# Mutations of a minibinder against *Marivivens niveibacter* heme oxygenase

Target, heme oxygenase from *Marivivens niveibacter*: MFDPFLNDPDSNLGWYLAAQRAGLSALFRDQKPEQALCAELVPDLIDRLDHDLQQMGRRSYAVVTPGPIDPVACDYLVLGSRLGTEVIRRKLFASAERKTVPSYFQTVSDTNLWREHCAILDQIDPTTARARTIIKDVRRGFRIFETAAQSQQD

Starting binder, 73 residues: MFEEFKERMREIIRQSPSPPFDPIDFEEELEEVENFDDLLELIAAYWWFGPGFSEDAEQHFLFLQEILQAKRQ

Predicted structure:
Amino acid sequence: MFDPFLNDPDSNLGWYLAAQRAGLSALFRDQKPEQALCAELVPDLIDRLDHDLQQMGRRSYAVVTPGPIDPVACDYLVLGSRLGTEVIRRKLFASAERKTVPSYFQTVSDTNLWREHCAILDQIDPTTARARTIIKDVRRGFRIFETAAQSQQD
Amino acid sequence: MFEEFKERMREIIRQSPSPPFDPIDFEEELEEVENFDDLLELIAAYWWFGPGFSEDAEQHFLFLQEILQAKRQ
């Protein structure tokens, strides 16, 4: 769904950032993610998005969520987005001055969280009800970002 | 075993209903992947941008679990 940004970054940067802000906020709105690895990272990411959107004069509009999402699924969505964000930074912003790179694309202090997440996944028996809940909630999390992308279009 | 997973990911990229991402060429990125940890990272990054990813979320997550299991061996 974020293909338009990859195909025309200059035209779609504000839309992409607004969608990320809306999706992250909705993903964590309805739960107390004390067990989520990303509990401290997400507020930092939202602050970066708010800064970038303010610099662009663009707003992000809240989206409705269907309810709580398993903390492991939430972590997967956030960390997957950061791995994708690193690919974008390397391809689109590698030669740009740091002050011209949106704050959301700059590196954060989170380099070991993906590996910790994979260790948690590795300990979960895939035949369990918990594993099925996590898989369902990963789908629900991606759906939130699809809704966010649709709702931020002008 | 690693090469089998790399080939499965290559096929997923090639069969995508959307064209390859410009300026990001995930097939080119995949060819430089040499271990399970880098493969897991590429797969997660790819799925963030892939078409219809909410529809494929279950298959994608099961694929990651297969790779993690293979890495233990």

The site is largely helical. On the target, Leu6, Leu83, Val87, Ile88, Leu92, Trp114, Leu121 and Phe142 offer hydrophobic surface, alongside the charged Arg90, Lys91, Asp122, Arg139 and Arg143. The binder meets it mainly with helices 3 and 4 and the loop around its residue 23.

All structures are predicted, and each mutation's effect is inferred from how the modelled interface scores; nothing is measured. Each mutant is built on and compared with the template, the best design so far. Mutations always refer to the binder.

## Arg72Ile

Arg72Ile is computed to be strongly unfavorable. In helix 4, Arg72 lies against the target's Asp122 and forms a salt bridge with it. Isoleucine cannot pair with a carboxylate, which may explain the loss, but the mutant's pose is too uncertain to assign contacts.

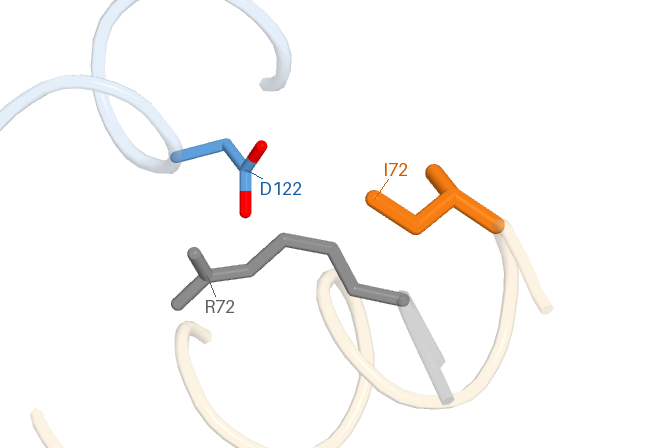
Arg72Ile beside target Asp122, with the old side chain gray, the new one orange and target residues blue. Each close-up shows one of several predicted models, with close polar atoms joined by dashes; only those that persist from model to model count as bonds in the text.

## Glu41Pro

Glu41Pro also ranks far worse. Glu41, in helix 3, rests on the target's Leu83 and Trp114, and no reliable pose emerges with proline there. Proline lacks the amide hydrogen needed for helical hydrogen bonding, so it probably distorts this helix.

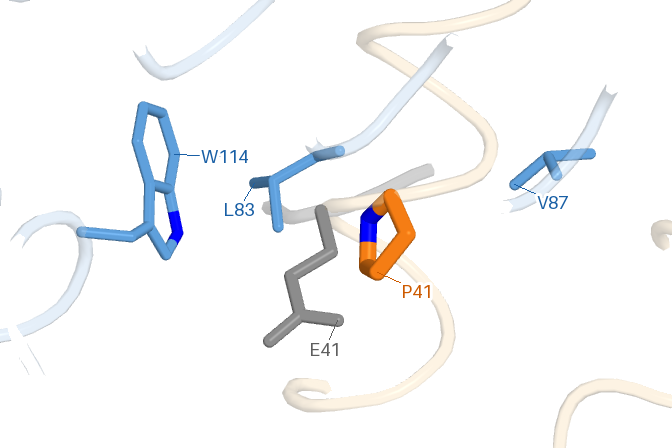
Glu41Pro with target Leu83, Val87 and Trp114.

## Phe21Thr

Phe21Thr leaves the ranking essentially unchanged. The loop residue Phe21 touches the target's Leu6, whereas the smaller threonine makes no consistent contact. The ring appears to contribute little in this template.

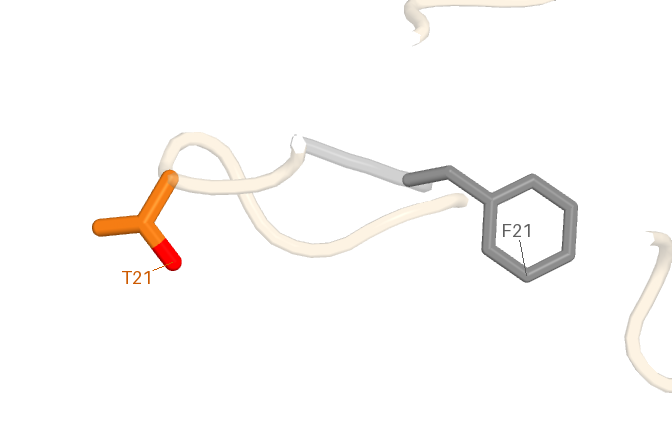
Phe21Thr, with the old binder laid onto the new pose and no target residue close enough to draw.

## Glu41His and Phe53Ile

Together, Glu41His and Phe53Ile are neutral in silico. His41 keeps the contacts with target Leu83 and Trp114, adds Gly80 and hydrogen bonds to the Leu79 backbone. In the loop after helix 3, Ile53 retains target Glu146 but loses Met1 and Phe142. The pose shifts, so gains and losses may cancel, but a negative charge at position 41 seems dispensable.

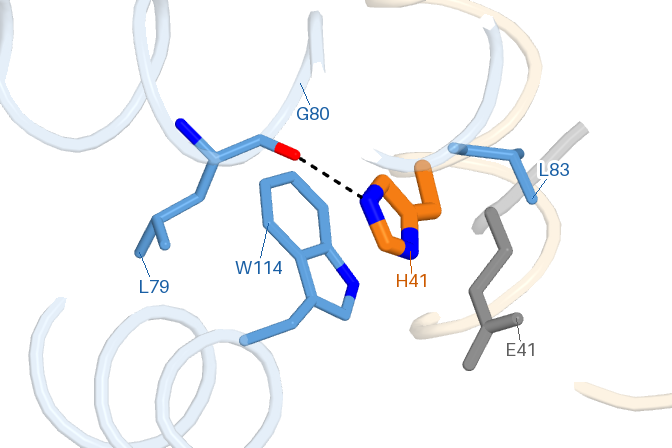
Glu41His with target Leu79, Gly80, Leu83 and Trp114.

## Phe21Lys

Phe21Lys ranks level with the template. Like threonine, lysine gives up the target's Leu6 and finds no lasting partner, again suggesting that this contact is peripheral.

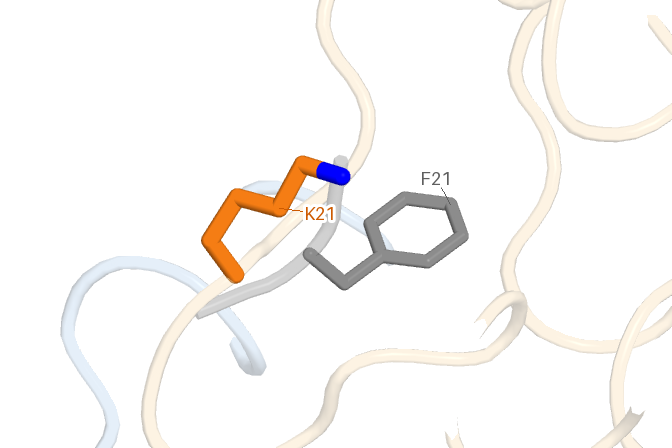
Phe21Lys, with the old binder laid onto the new pose and no target residue within drawing range.

## Gly50Asp

Gly50Asp outperforms the template by a wide margin in silico and replaces it. Neither residue at this loop position holds a contact with the target. Elsewhere, binder Trp48 gains target Gly80 but loses its hydrogen bond to Tyr16, and binder Gln65 bonds to the target's Leu121 backbone. Aspartate is less flexible than glycine and may steady the loop between helices 3 and 4, an indirect effect that the contacts cannot confirm.

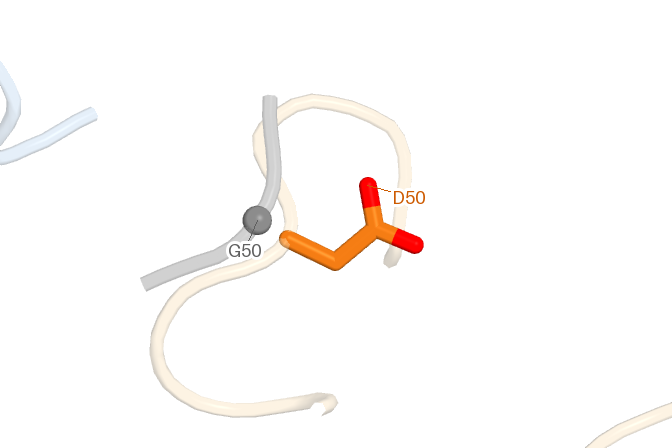
Gly50Asp, with no target residue close enough to draw.

## Asp37Leu and Gln69Phe

The combination of Asp37Leu and Gln69Phe is markedly inferior by the score. Asp37 in helix 3 has no regular partner, and Gln69 in helix 4 only grazes target Asp122. Their replacements reach target Cys118 and Pro126, respectively, but the pose shifts and binder Pro23 and Ile24 lose Leu92, Val87 and Lys91 on the target. The new hydrophobic contacts may come at the loop's expense.

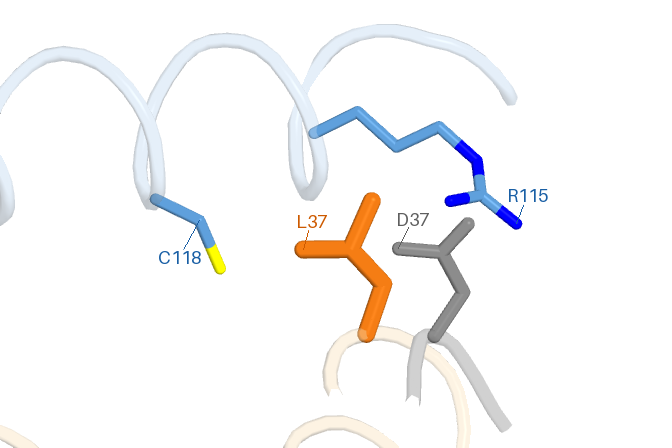
Asp37Leu with target Arg115 and Cys118.

## Leu40Ile

Leu40Ile underperforms badly in silico. Leu40, in helix 3, only brushes the target's Trp114. Isoleucine packs against that ring, but binder Glu41 loses it, and binder Trp48 loses target Gly80 while regaining Tyr16. A β-branched side chain may seat the helix less well, although these small changes hardly explain so large a drop.

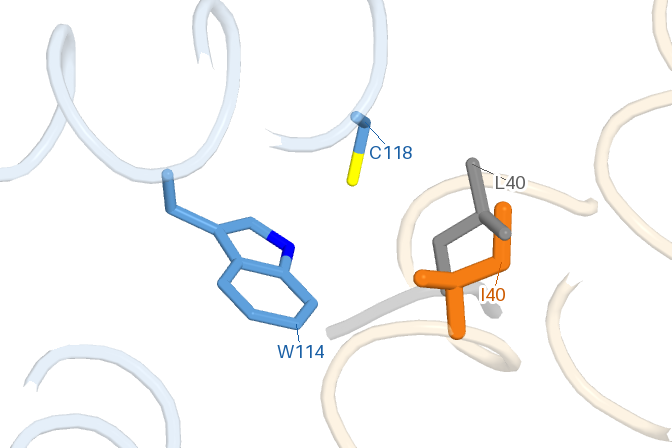
Leu40Ile with target Trp114 and Cys118.

## Pro23Leu

Pro23Leu is computed to be favorable and is carried forward. Pro23 touches only the target's Leu92, while leucine also reaches Leu6, Pro9 and Lys91 and forms a backbone-to-backbone hydrogen bond with Leu6. Neighboring binder Asp22 gains a backbone hydrogen bond with target Asn7. Leucine supplies both a longer nonpolar side chain and the amide hydrogen that proline lacks, which plausibly anchors the loop.

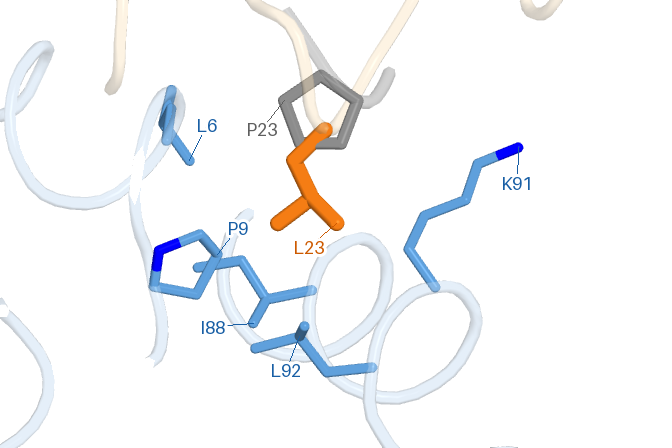
Pro23Leu with target Leu6, Pro9, Ile88, Lys91 and Leu92.

## Glu58His

Glu58His makes no appreciable difference to the ranking. Both side chains lie against the target's Ile135 from helix 4. The starting design's salt bridge from Glu58 to target Arg139 is already absent in this template, so removing the charge probably costs little.

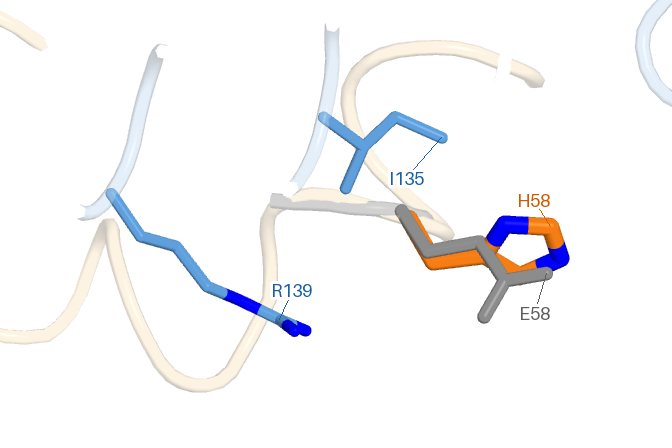
Glu58His with target Ile135 and Arg139.

## Asp22Glu and Ser54Glu

With Asp22Glu and Ser54Glu, the mutant ranks better and becomes the template. In the loop, Glu22 meets target Asn7 just as aspartate does. In helix 4, Glu54 keeps serine's packing and backbone hydrogen bond with target Arg139 and adds a salt bridge to Arg143. A long acidic side chain suits this basic patch, although the mutant does not separate the two mutations.

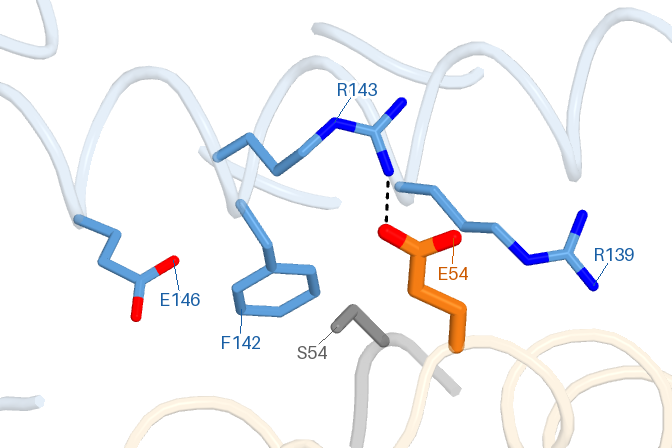
Ser54Glu with target Arg139, Phe142, Arg143 and Glu146.

## Leu68Ile

Leu68Ile is neutral by the score. Either isomer in this helix 4 position contacts the target's Cys118 and Asp122, so branching seems to matter less here than at position 40.

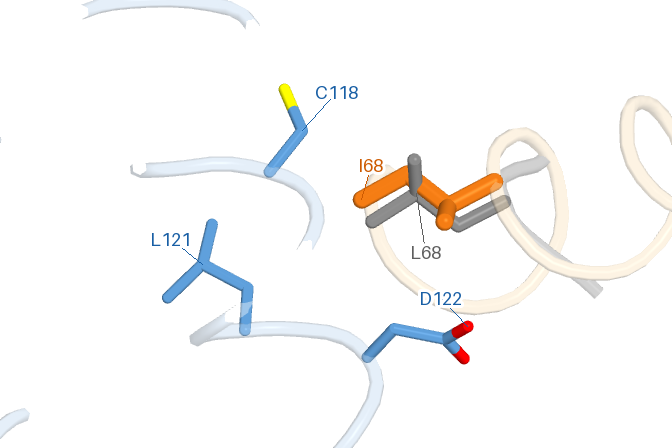
Leu68Ile with target Cys118, Leu121 and Asp122.

## Glu54Ala and Leu68Ile

Pairing Glu54Ala with Leu68Ile is computed to be unfavorable. Ala54 loses the salt bridge to target Arg143 and only skims Arg139 and Phe142, while Ile68 keeps its contacts and adds target Leu121. Because Leu68Ile alone is neutral, the decline most likely comes from removing Glu54.

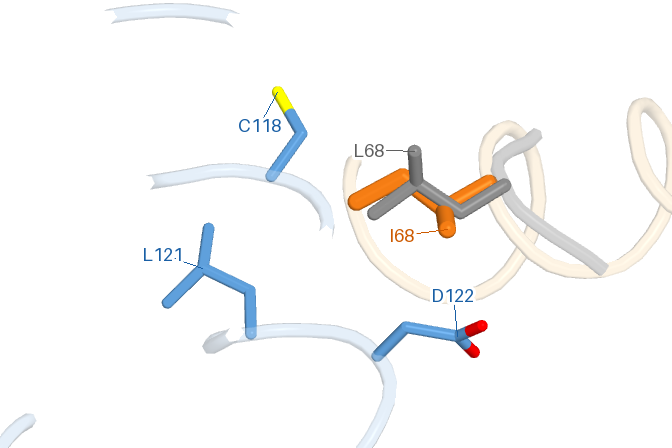
Leu68Ile with target Cys118, Leu121 and Asp122.

## Trp48Gln and Glu54Ala

The mutant carrying Trp48Gln and Glu54Ala ranks worse. From helix 3, Trp48 contacts target Phe2, Leu77, Gly80, Ser81, Phe142 and Phe145 and hydrogen bonds to Tyr16; glutamine retains only Gly80 and Ser81. Ala54 again lacks the salt bridge to target Arg143. A large ring suits this aromatic pocket, but Glu54Ala may account for the decline, leaving the cost of Trp48Gln unresolved.

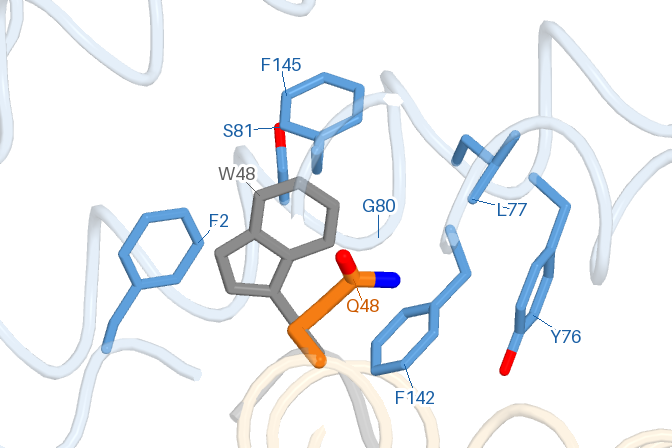
Trp48Gln with target Phe2, Tyr76, Leu77, Gly80, Ser81, Phe142 and Phe145.

## Phe53Ser and Leu68Ile

Phe53Ser with Leu68Ile performs about as well as the template in silico. Phe53 no longer has a stable target contact in this template, and serine makes none. Ile68 again lies on target Cys118, Leu121 and Asp122. Position 53 apparently does not need a ring.

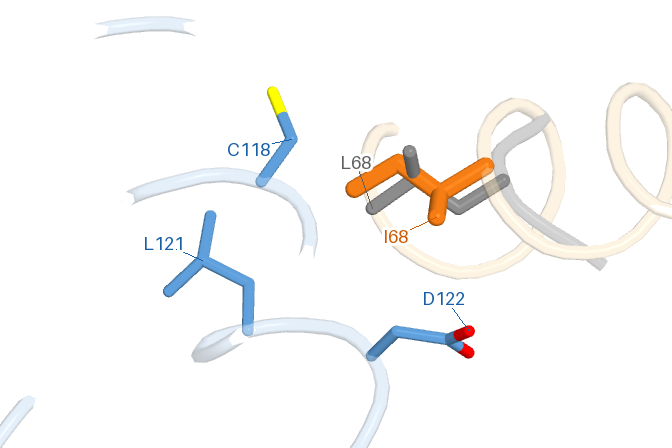
Leu68Ile beside target Cys118, Leu121 and Asp122.

## Pro20Ile and Ala45Leu

Pro20Ile with Ala45Leu is far inferior by the score. Loop position 20 remains marginal, trading a slight contact with target Asn7 for slight ones with Leu6 and Val87. In helix 3, Ala45 sits on target Leu83, whereas leucine meets Val87. Binder Phe21 and Glu22 lose their hold on target Leu6 and Asn7. Either a less rigid loop or crowding at position 45 could be responsible.

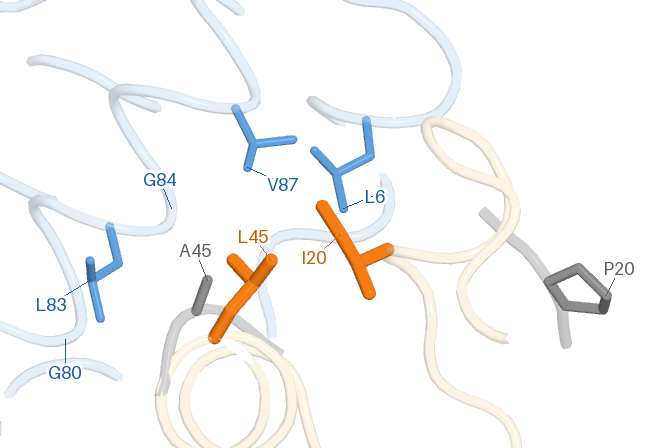
Ala45Leu and Pro20Ile with target Leu6, Gly80, Leu83, Gly84 and Val87.

## Glu41Asp and Trp47Met

Glu41Asp and Trp47Met, both in helix 3, jointly underperform in silico. Asp41 keeps target Leu83, exchanges packing on Trp114 for a hydrogen bond and forms a salt bridge with Arg115. Trp47 covers target Tyr76, Val138 and Phe142, but methionine makes only glancing contact with the two rings. The polar gains may not repay the lost packing, though neither mutation is tested alone.

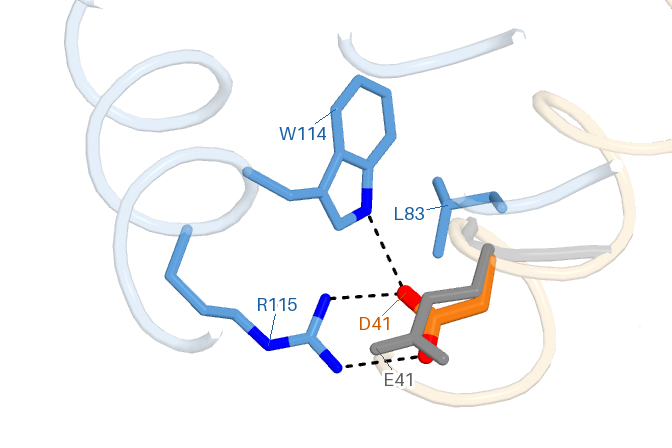
Glu41Asp with target Leu83, Trp114 and Arg115.

## Glu29Gln and Phe61Trp

Combining Glu29Gln with Phe61Trp ranks worse. Neutral Gln29, in helix 2, loses the salt bridges to target Arg90 and Lys91. In helix 4, Trp61 keeps phenylalanine's contacts with target Tyr76, Leu121 and Val138 and adds Val72, Ile134 and Ile135, but binder Ala44 and Trp47 both lose Tyr76. The missing charge, the bulkier ring or both may be at fault.

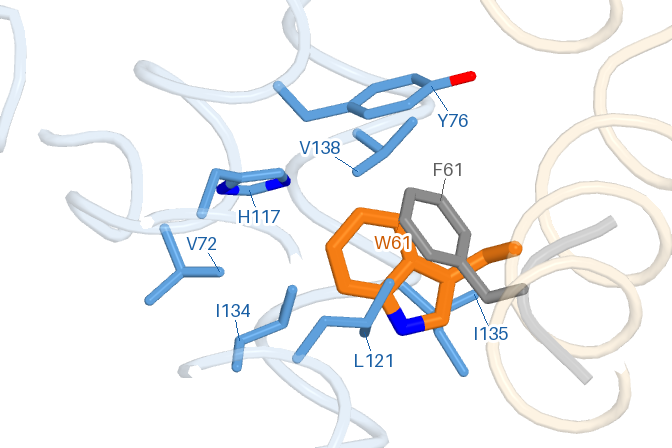
Phe61Trp with target Val72, Tyr76, His117, Leu121, Ile134, Ile135 and Val138.

## Ser18Asn

Ser18Asn has no clear computed effect. Neither small polar residue at this loop position engages the target, and the template is kept.

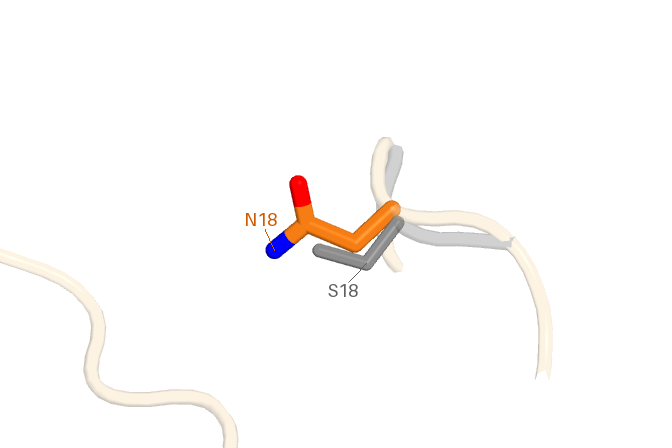
Ser18Asn, with no target residue close enough to draw.

## The best design

The best design carries Asp22Glu, Pro23Leu, Gly50Asp and Ser54Glu. It ranks far better than the starting binder, and its interface is predicted with confidence.

Final binder: MFEEFKERMREIIRQSPSPPFELIDFEEELEEVENFDDLLELIAAYWWFDPGFEEDAEQHFLFLQEILQAKRQ

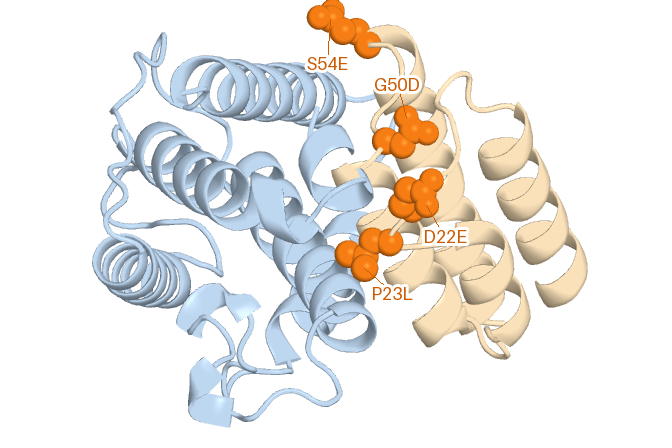
The final complex, with the target pale blue, the binder pale orange and side chains that differ from the start as orange spheres.

## What the predictions favor

The predictions favor a hydrophobic center bordered by complementary charges. Binder Trp47, Trp48, Phe49 and Phe61 cover the target's nonpolar surface around Tyr16, Tyr76, Ile88, Val138 and Phe142, although their individual contributions are not isolated. Around them, the preferred design pairs Arg72 with target Asp122, Glu54 with target Arg143 and, on weaker evidence, Glu29 with target Arg90 and Lys91.

In the binder's loops, position 23 favors leucine, with its backbone free to bond to target Leu6, and position 50 favors aspartate over glycine despite making no steady contact. Positions 18, 21, 53, 58 and 68 tolerate the replacements tried, and position 41 appears to accept histidine.

The clearest changes to avoid are proline at 41 and isoleucine at 40 or 72. Paired mutants also argue for caution in shortening Glu54, shrinking Trp47, enlarging Ala45 or Phe61, replacing Pro20, or adding hydrophobic residues at 37 and 69. New contacts alone do not ensure a better prediction, particularly when established ones are lost.